The target was Immunity protein 22 from Chitinophaga, possibly a single domain of it.

Target sequence: MYEIIPFKRVGQFEFNTSISRYLDGDNFNFYPKGDGESWDTYSYRGGGIDIYTSDSIIESISCRSDCFLEGQMLIGMNIEDFWAVFKIAVSNIKMEKVYFFDGSEQDVYDVDCLGLQLWVDQYNTIVTVFVSI

Starting minibinder: QRYRPTFVLDAASPEQLKKVQEELAKIVEEVGVEPLNVPQPAKKKKKAKPGDKVVVSFLVATEEQLKKLKKKIKKLEKEVEEEQKQ

Backbone model:
């Protein structure tokens, strides 16, 4: 269960701190950044939490599991409910449609005021949340 | 698995979108990598191009596979860009 504090942390993982504080045995898979990528990735507990670092400093965290914002579980939430619950004026939100390898598609919303990027499937369900500083 | 690169390809038409997806399927088979639907990490996209975006990530076991994959993806990007200029 991971609480999102915008611009500050996701669960125990604080932005602008070294990933080394949190490394404990076999809970992480490490993927070094490739050419043209900005971050090394530490995939936590099978990829439900991915932690993106630059020079070991946490800069972004993605969640595909139990993350919460103000008591609301975001994964599985309908995007229209998100706008209503958090009082977001949708006209101010940039959206981009993205396709995957298998032909499935998602809508990507940049919610800059909360430091979030929401990936929304074809059923209008939030399936991935990026939390960034 | 040692690498998880993500690639973003632009497609200016429904026909290019289908071609990109078909060519990616060939690359998966040729290189022997596992494709994943992992969203792109949050970062500012450089210059936006008209059309749709295809995002694909791969689980890659070796440096040899990674190098081969990057080369094939780069070739596909160039082919798509050349078609867009026509």
């Amino acid at each position: 269960m991971y609480e999102i504090i915008p611009f500050k942390r996701v669960g125990q993982f604080e932005f602008n701190t070294s990933i080394s504080r949190y490394l404990d045995g076999d809970n992480f898979n490490f993927y070094p950044k490739g050419d043209g990528e900005s971050w090394d990735t530490y995939s936590y507990r099978g990829g439900g939490i991915d932690i993106y670092t630059s020079d070991s400093i946490i800069e972004s965290i993605s969640c595909r599991s139990d993350c919460f914002l103000e008591g609301q579980m975001l994964i599985g939430m309908n995007i229209e409910d998100f706008w209503a619950v958090f009082k977001i004026a949708v006209s101010n939100i940039k959206m981009e449609k993205v396709y995957f390898f298998d032909g499935s598609e998602q809508d990507v919303y940049d919610v800059d005021c909360l430091g979030l990027q929401l990936w929304v499937d074809q059923y209008n369900t939030i399936v991935t949340v990026f939390v960034s500083i | 698995q040692r690498y998880r690169p993500t690639f973003v390809l632009d497609a200016a038409s429904p026909e290019q979108l289908k071609k990109v997806q078909e060519e990616l399927a060939k690359i998966v088979e040729e290189v022997g990598v596992e494709p994943l639907n992992v969203p792109q990490p949050a970062k500012k996209k450089k210059k936006a191009k008209p059309g749709d975006k295809v995002v694909v990530s791969f689980l890659v076991a070796t440096e040899e596979q990674l190098k081969k994959l990057k080369k094939k993806i780069k070739k596909l990007e160039k082919e798509v860009e050349e078609e867009q200029k026509q």

Every structure and binding effect described here was predicted by computer rather than measured.

## Candidate 1: Asp10→Val, Val38→Tyr, Lys70→Arg

Predicted engagement with the target strengthened, and this became the working design. In a binder loop, Val38 had only grazed the target's Arg64 and Phe100, whereas tyrosine packed against Arg64. An aromatic ring suits the flat end of an arginine, making this a plausible source of the gain, though it was not tested alone. Arg70 kept the lysine's salt bridge to the target's Asp35, and position 10 had no steady contact before or after.

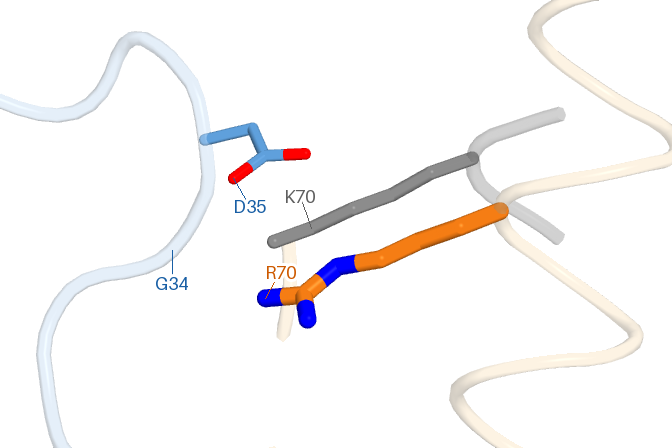
Lys70→Arg beside the target's Gly34 and Asp35, with the old side chain gray, the new one orange and target residues blue. In every panel, a dashed line is a polar contact in that particular model; the discussion ignores those that don't recur across predictions.

## Candidate 2: Thr6→Phe, Leu17→Ile

Predicted affinity was badly compromised, and the pair was dropped. In the binder's first strand, Thr6 had made a backbone hydrogen bond to the target's Glu37, while phenylalanine found no steady partner. Ile17 still packed on the target's Tyr99. Nearby, binder Pro5 gained packing on target Tyr31, but Tyr3 left target Pro32 and Arg4 lost its salt bridge to target Asp50, suggesting that the binder's N-terminal segment had shifted.

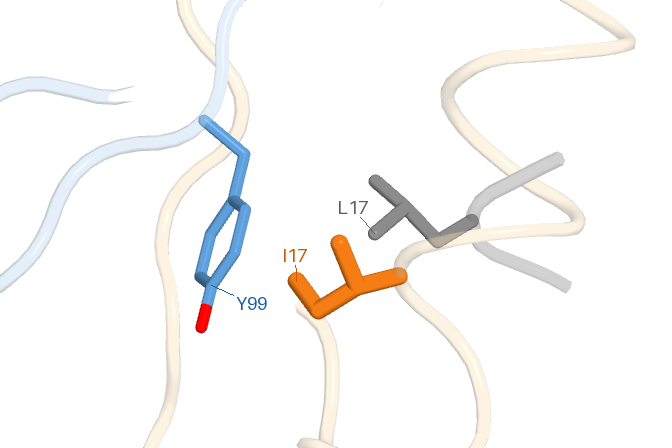
Leu17→Ile next to the target's Tyr99.

## Candidate 3: Gln1→Asp, Lys53→His

With these substitutions, the target was expected to be held more weakly, so neither was kept. Position 1 merely brushed the target's Tyr31 either way. Lys53, in the binder's second strand, had packed on the target's Glu96 and formed a salt bridge with it. Histidine, shorter and mostly uncharged, did neither, which probably explained the decline. Its backbone still paired with target Tyr99, although binder Val54 stopped packing on that residue.

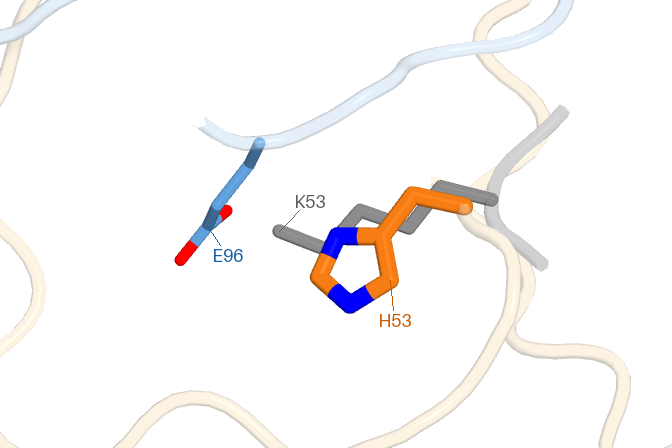
Lys53→His next to the target's Glu96.

## Candidate 4: Val54→Ala, Leu59→Ser

Modelled binding trailed far behind the working design. Val54 had packed on the target's Tyr99, which alanine scarcely reached, and serine gave up Leu59's packing on the target's Tyr31. The binder's Gln21 and Val55 also lost their contacts with target Phe100. Both substitutions removed nonpolar surface from beside an aromatic ring, so either could have been responsible.

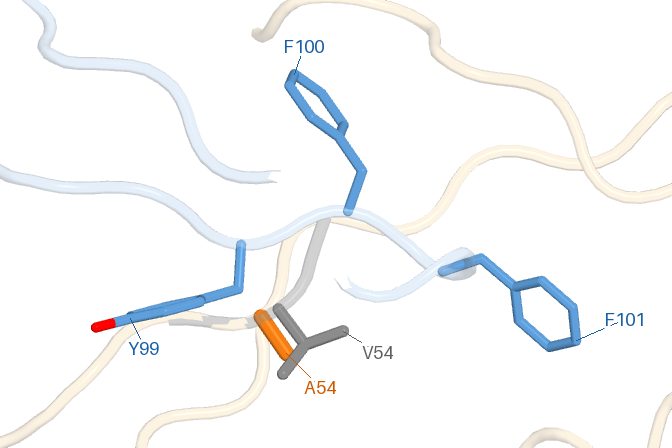
Val54→Ala with the target's Tyr99, Phe100 and Phe101.

## Candidate 5: Pro5→Ile, Val56→Leu

Predicted engagement fell sharply. The complex could not be modelled with confidence, so there were no new contacts to interpret. Previously, binder Pro5 had lightly touched the target's Glu37, and Val56 had packed on its Phe101. Losing proline's rigidity, or replacing a strand-favoring valine with a longer leucine, might have unsettled the binder, but both ideas remained guesses.

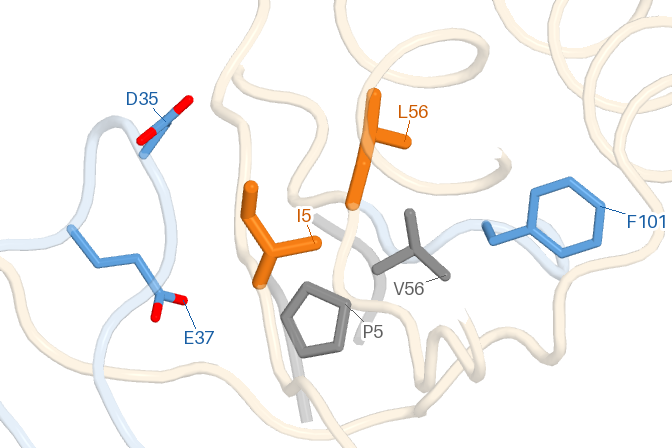
Pro5→Ile and Val56→Leu with the target's Asp35, Glu37 and Phe101.

## Candidate 6: Tyr38→Val, Lys53→Leu

Computed affinity declined, and the working design stayed. Returning to valine gave up the packing on the target's Arg64. Leu53 packed on the target's Glu96 and Val98 and kept the backbone pairing with Tyr99, but could not form a salt bridge. As with histidine, binder Val54 also came off target Tyr99. The two replacements together suggested that position 53 benefited from lysine's charge, though the missing tyrosine could also account for this result.

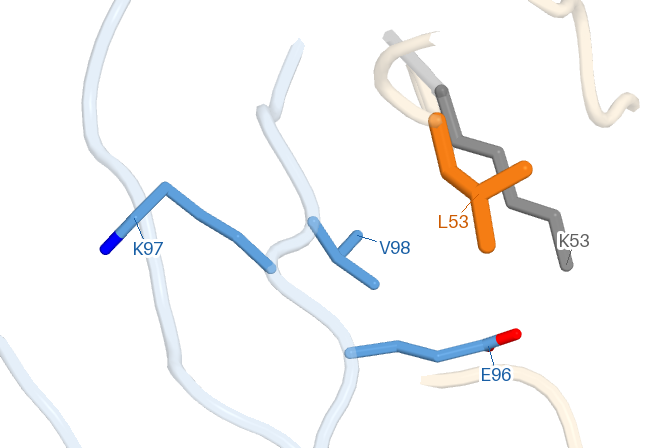
Lys53→Leu with the target's Glu96, Lys97 and Val98.

## Candidate 7: Pro39→Ala, Arg70→Lys

This variant was predicted to hold the target about equally tightly, and it was not adopted. In the binder's loop, Ala39 retained proline's packing on the target's Trp119, Thr128 and Phe130 and added a backbone hydrogen bond to Arg64. Lys70 bridged to target Asp35 just as arginine had. Elsewhere, binder Asn37 gained contacts while Lys43 lost some. Both substitutions preserved their existing interactions, which fitted the level outcome.

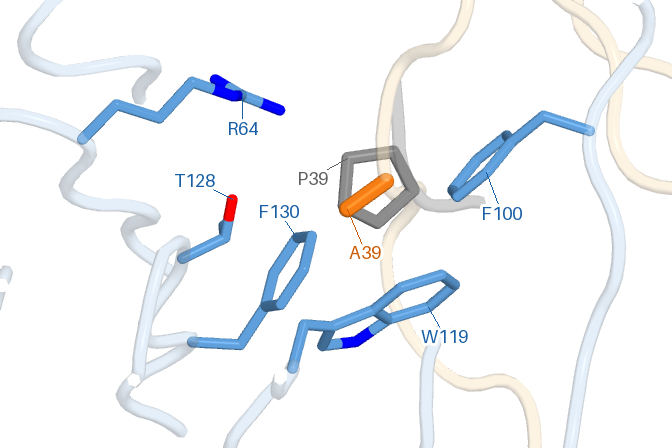
Pro39→Ala with the target's Arg64, Phe100, Trp119, Thr128 and Phe130.

## Candidate 8: Gln21→His, Asn37→Gln, Ala42→Val, Val54→Pro

Predicted binding fell far short of the working design, and no reliable bound arrangement emerged. Binder Gln21 had hydrogen-bonded to the backbone of target Phe100, Asn37 had contacted Phe100 and Asp102, and Ala42 had grazed Trp39. Pro54 was a natural suspect, since proline lacks an amide hydrogen and tends to distort strands, and both its neighbors paired with the backbone of target Tyr99. With so much changed, the cause stayed uncertain.

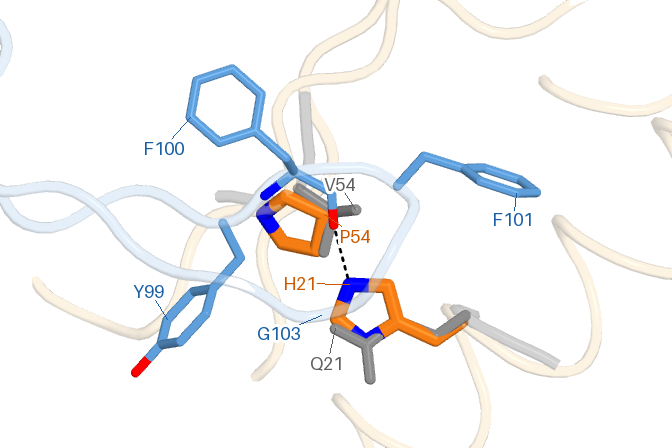
Gln21→His and Val54→Pro with the target's Tyr99, Phe100, Phe101 and Gly103.

## Candidate 9: Lys45→Leu, Asp52→Tyr

Modelled engagement intensified, making this the new working design. Lys45, in the binder's second helix, had formed a salt bridge with the target's Asp110 but also sat near its like-charged Lys94. Leucine instead packed on the target's Val98, Val108 and Trp119. Covering that hydrophobic patch and relieving the repulsion may have outweighed the lost bridge. Binder Tyr52 packed on target Tyr99, as the aspartate had, and its larger surface could have contributed too. Binder Lys44 also gained a salt bridge to target Glu37.

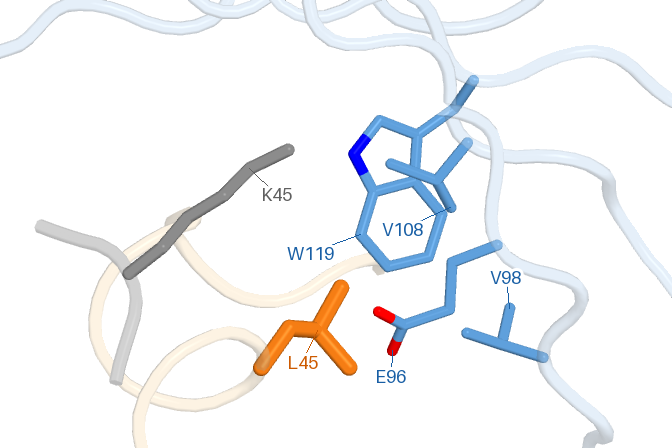
Lys45→Leu with the target's Glu96, Val98, Val108 and Trp119, the old binder laid onto the new pose.

## Candidate 10: Lys44→Glu, Leu45→Met

Predicted affinity was essentially unaltered, so the working design was retained. Met45 still packed on the target's Val98 and Trp119, though no longer on Val108. Glu44 gave up the salt bridge to target Glu37 but hydrogen-bonded to the side chain and backbone of Ser38. Those new bonds perhaps offset the charge reversal, while methionine seemed an adequate hydrophobic stand-in for leucine.

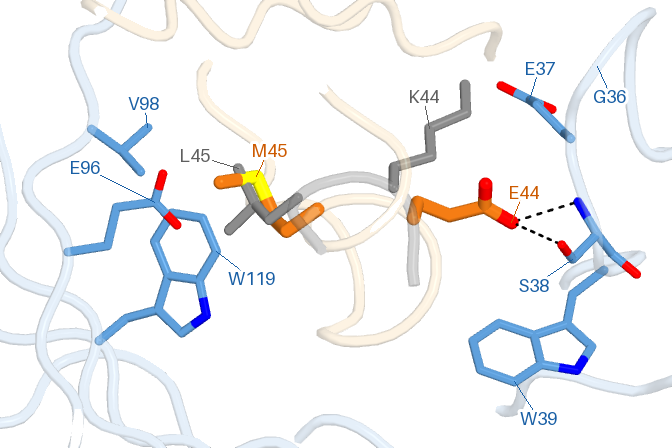
Leu45→Met and Lys44→Glu with the target's Glu37, Ser38, Trp39, Val98 and Trp119.

## Candidate 11: Val56→Phe, Leu59→Ala

The predicted hold on the target weakened, and both were discarded. By this stage, binder Val56 only skimmed the target's Phe101, and the larger ring did no more. Ala59 lost leucine's light touch on target Tyr31, and binder Asn37 lost its hydrogen bond to target Asp102. These small contact changes did not clearly explain the result.

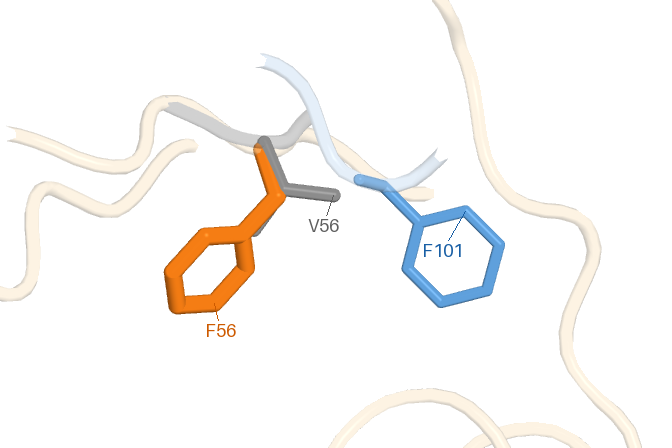
Val56→Phe next to the target's Phe101.

## Candidate 12: Arg2→Ala, Arg4→Gln, Ala42→Ser, Lys46→Arg

Computed binding surpassed that of the working design, and all four were carried forward. At the binder's N-terminus, Ala2 packed on the target's Tyr31, which arginine had only grazed. Gln4 stayed on that ring without the old salt bridge to target Asp50, and Gln1 gained contacts with target Phe30 and Pro32.

Further along, Ser42 added a hydrogen bond to target Glu37 that alanine's methyl could not offer. Arg46 formed a salt bridge with target Asp110, which lysine had hardly reached. Together these gains apparently outweighed the losses, which included contacts made by binder Asn37 and Lys44, but no single substitution could be credited.

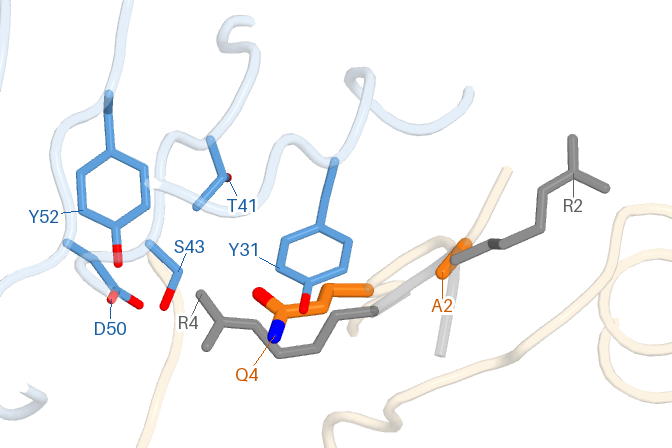
Arg4→Gln and Arg2→Ala with the target's Tyr31, Thr41, Ser43, Asp50 and Tyr52.

## Candidate 13: Gln4→Lys, Tyr38→Glu, Leu45→His, Arg70→Met

Predicted engagement faded, and the set was dropped. Lys4 added a hydrogen bond to the target's Ser43, and Glu38 still packed on its Arg64, though without a salt bridge. However, the more polar His45 left the target's Val98 and Trp119 patch, and neutral Met70 touched target Asp35 with no charge to pair with it. Those losses were the likeliest causes, along with binder Ser42 losing its bond to target Glu37.

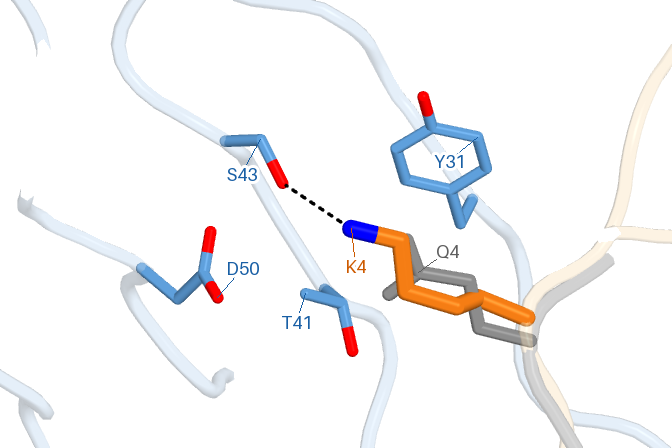
Gln4→Lys with the target's Tyr31, Thr41, Ser43 and Asp50.

## Candidate 14: Leu17→Tyr, Ala25→Leu, Arg46→His

Modelled affinity dropped steeply. In the binder's first helix, Tyr17 kept the packing on target Tyr99 and hydrogen-bonded to the backbone of Phe100, while Gln21 switched its bond from there to Phe101. Leu25 lost alanine's packing on target Phe101, hinting that the bulkier residues sat poorly here. His46 lost the salt bridge to target Asp110, and binder Ser42 and Lys43 both let go of target Glu37.

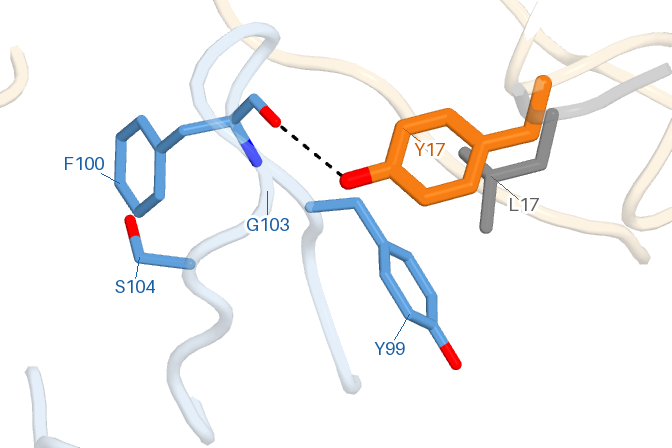
Leu17→Tyr with the target's Tyr99, Phe100, Gly103 and Ser104.

## Candidate 15: Leu24→Phe, Gln40→Met

This pair was expected to hold the target much more weakly. Phe24 packed on the target's Phe101, as leucine had. In the binder's loop, Gln40 had hydrogen-bonded to the target's Asp50 and Tyr52, whereas methionine, similar in size but lacking the amide, only brushed nearby residues. Binder Ser42 and Lys43 again lost their bonds to target Glu37. The glutamine probably helped anchor the loop, although crowding by Phe24 could not be excluded.

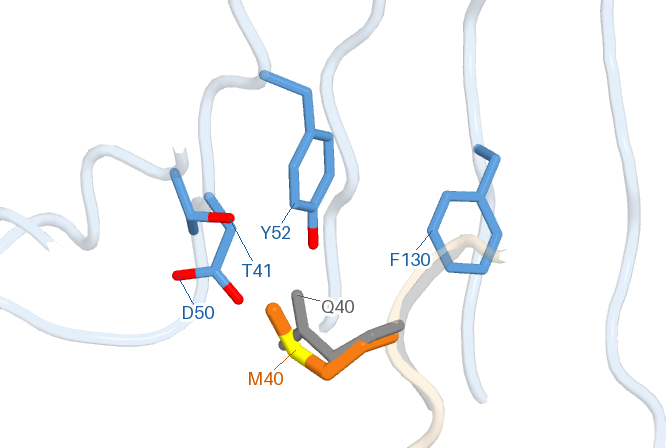
Gln40→Met with the target's Thr41, Asp50, Tyr52 and Phe130.

## Candidate 16: Pro35→Ala, Tyr38→Leu, Val55→Ala

Predicted binding trailed that of the working design, which stayed in place. Ala35 still packed on the target's Phe101, but Leu38, like valine earlier, made only glancing contact with its Arg64. Ala55 kept the backbone pairing with target Tyr99 and packed on Phe100 instead of Val98. Binder Asn37 regained contacts, yet Gln40 lost its bond to target Tyr52, and Ser42 and Lys43 lost theirs to Glu37. Smaller side chains may have let the loop shift.

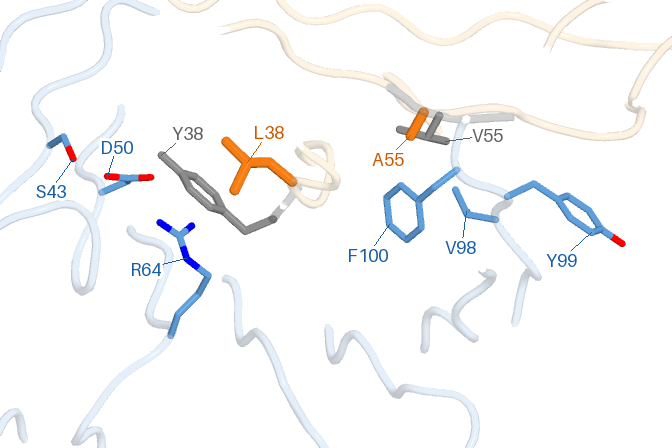
Val55→Ala and Tyr38→Leu with the target's Arg64, Val98, Tyr99 and Phe100.

## The overall result

Candidate 12 was the best design, combining its own substitutions with those of candidates 1 and 9. It was predicted to bind far better than the start, with a confidently modelled interface.

Final sequence: QAYQPTFVLVAASPEQLKKVQEELAKIVEEVGVEPLNYPQPSKKLRKAKPGYKVVVSFLVATEEQLKKLRKKIKKLEKEVEEEQKQ

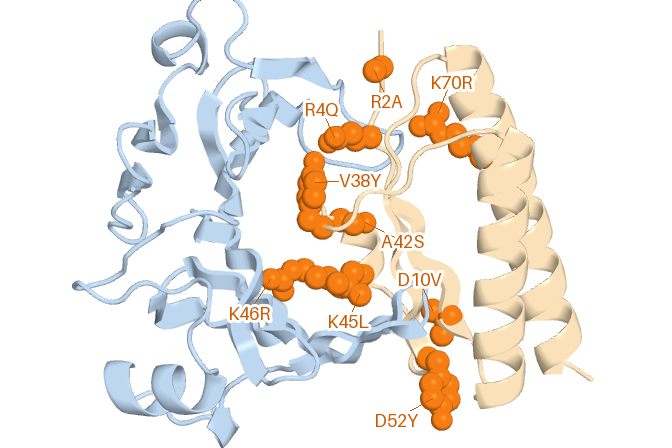
The final complex, with the target pale blue, the binder pale orange and side chains that differ from the start shown as orange spheres.

Since substitutions always came in groups, the preferences at individual positions remained inferences. The predictions favored a binder strand paired with the backbone of target Tyr99 through positions 53 and 55, with valines at 54 to 56 and lysine at 53 reaching target Glu96. Binder Leu17, Tyr52 and Val54 packed on target Tyr99. Binder Gln21, Leu24, Ala25, Val28, Pro35 and Val56 surrounded target Phe101, where larger residues never came with a gain.

Along the binder's loop, they favored tyrosine at 38 against target Arg64, proline or alanine at 39 on target Trp119 and Phe130, and Pro41 on target Trp39. Hydrogen bonds ran from binder Gln40 to target Asp50 and Tyr52, and from Ser42 to target Glu37. Binder position 45 suited leucine or methionine over target Val98 and Trp119, while arginine at 46 and either basic residue at 70 met target Asp110 and Asp35. The binder's N-terminus and Leu59 covered target Tyr31 and Pro32.

The predictions argued against shrinking or kinking the paired strand, adding bulk to the first helix, removing the amide at 40, putting a polar residue at 45, or giving up the positive charges at 46, 53 and 70.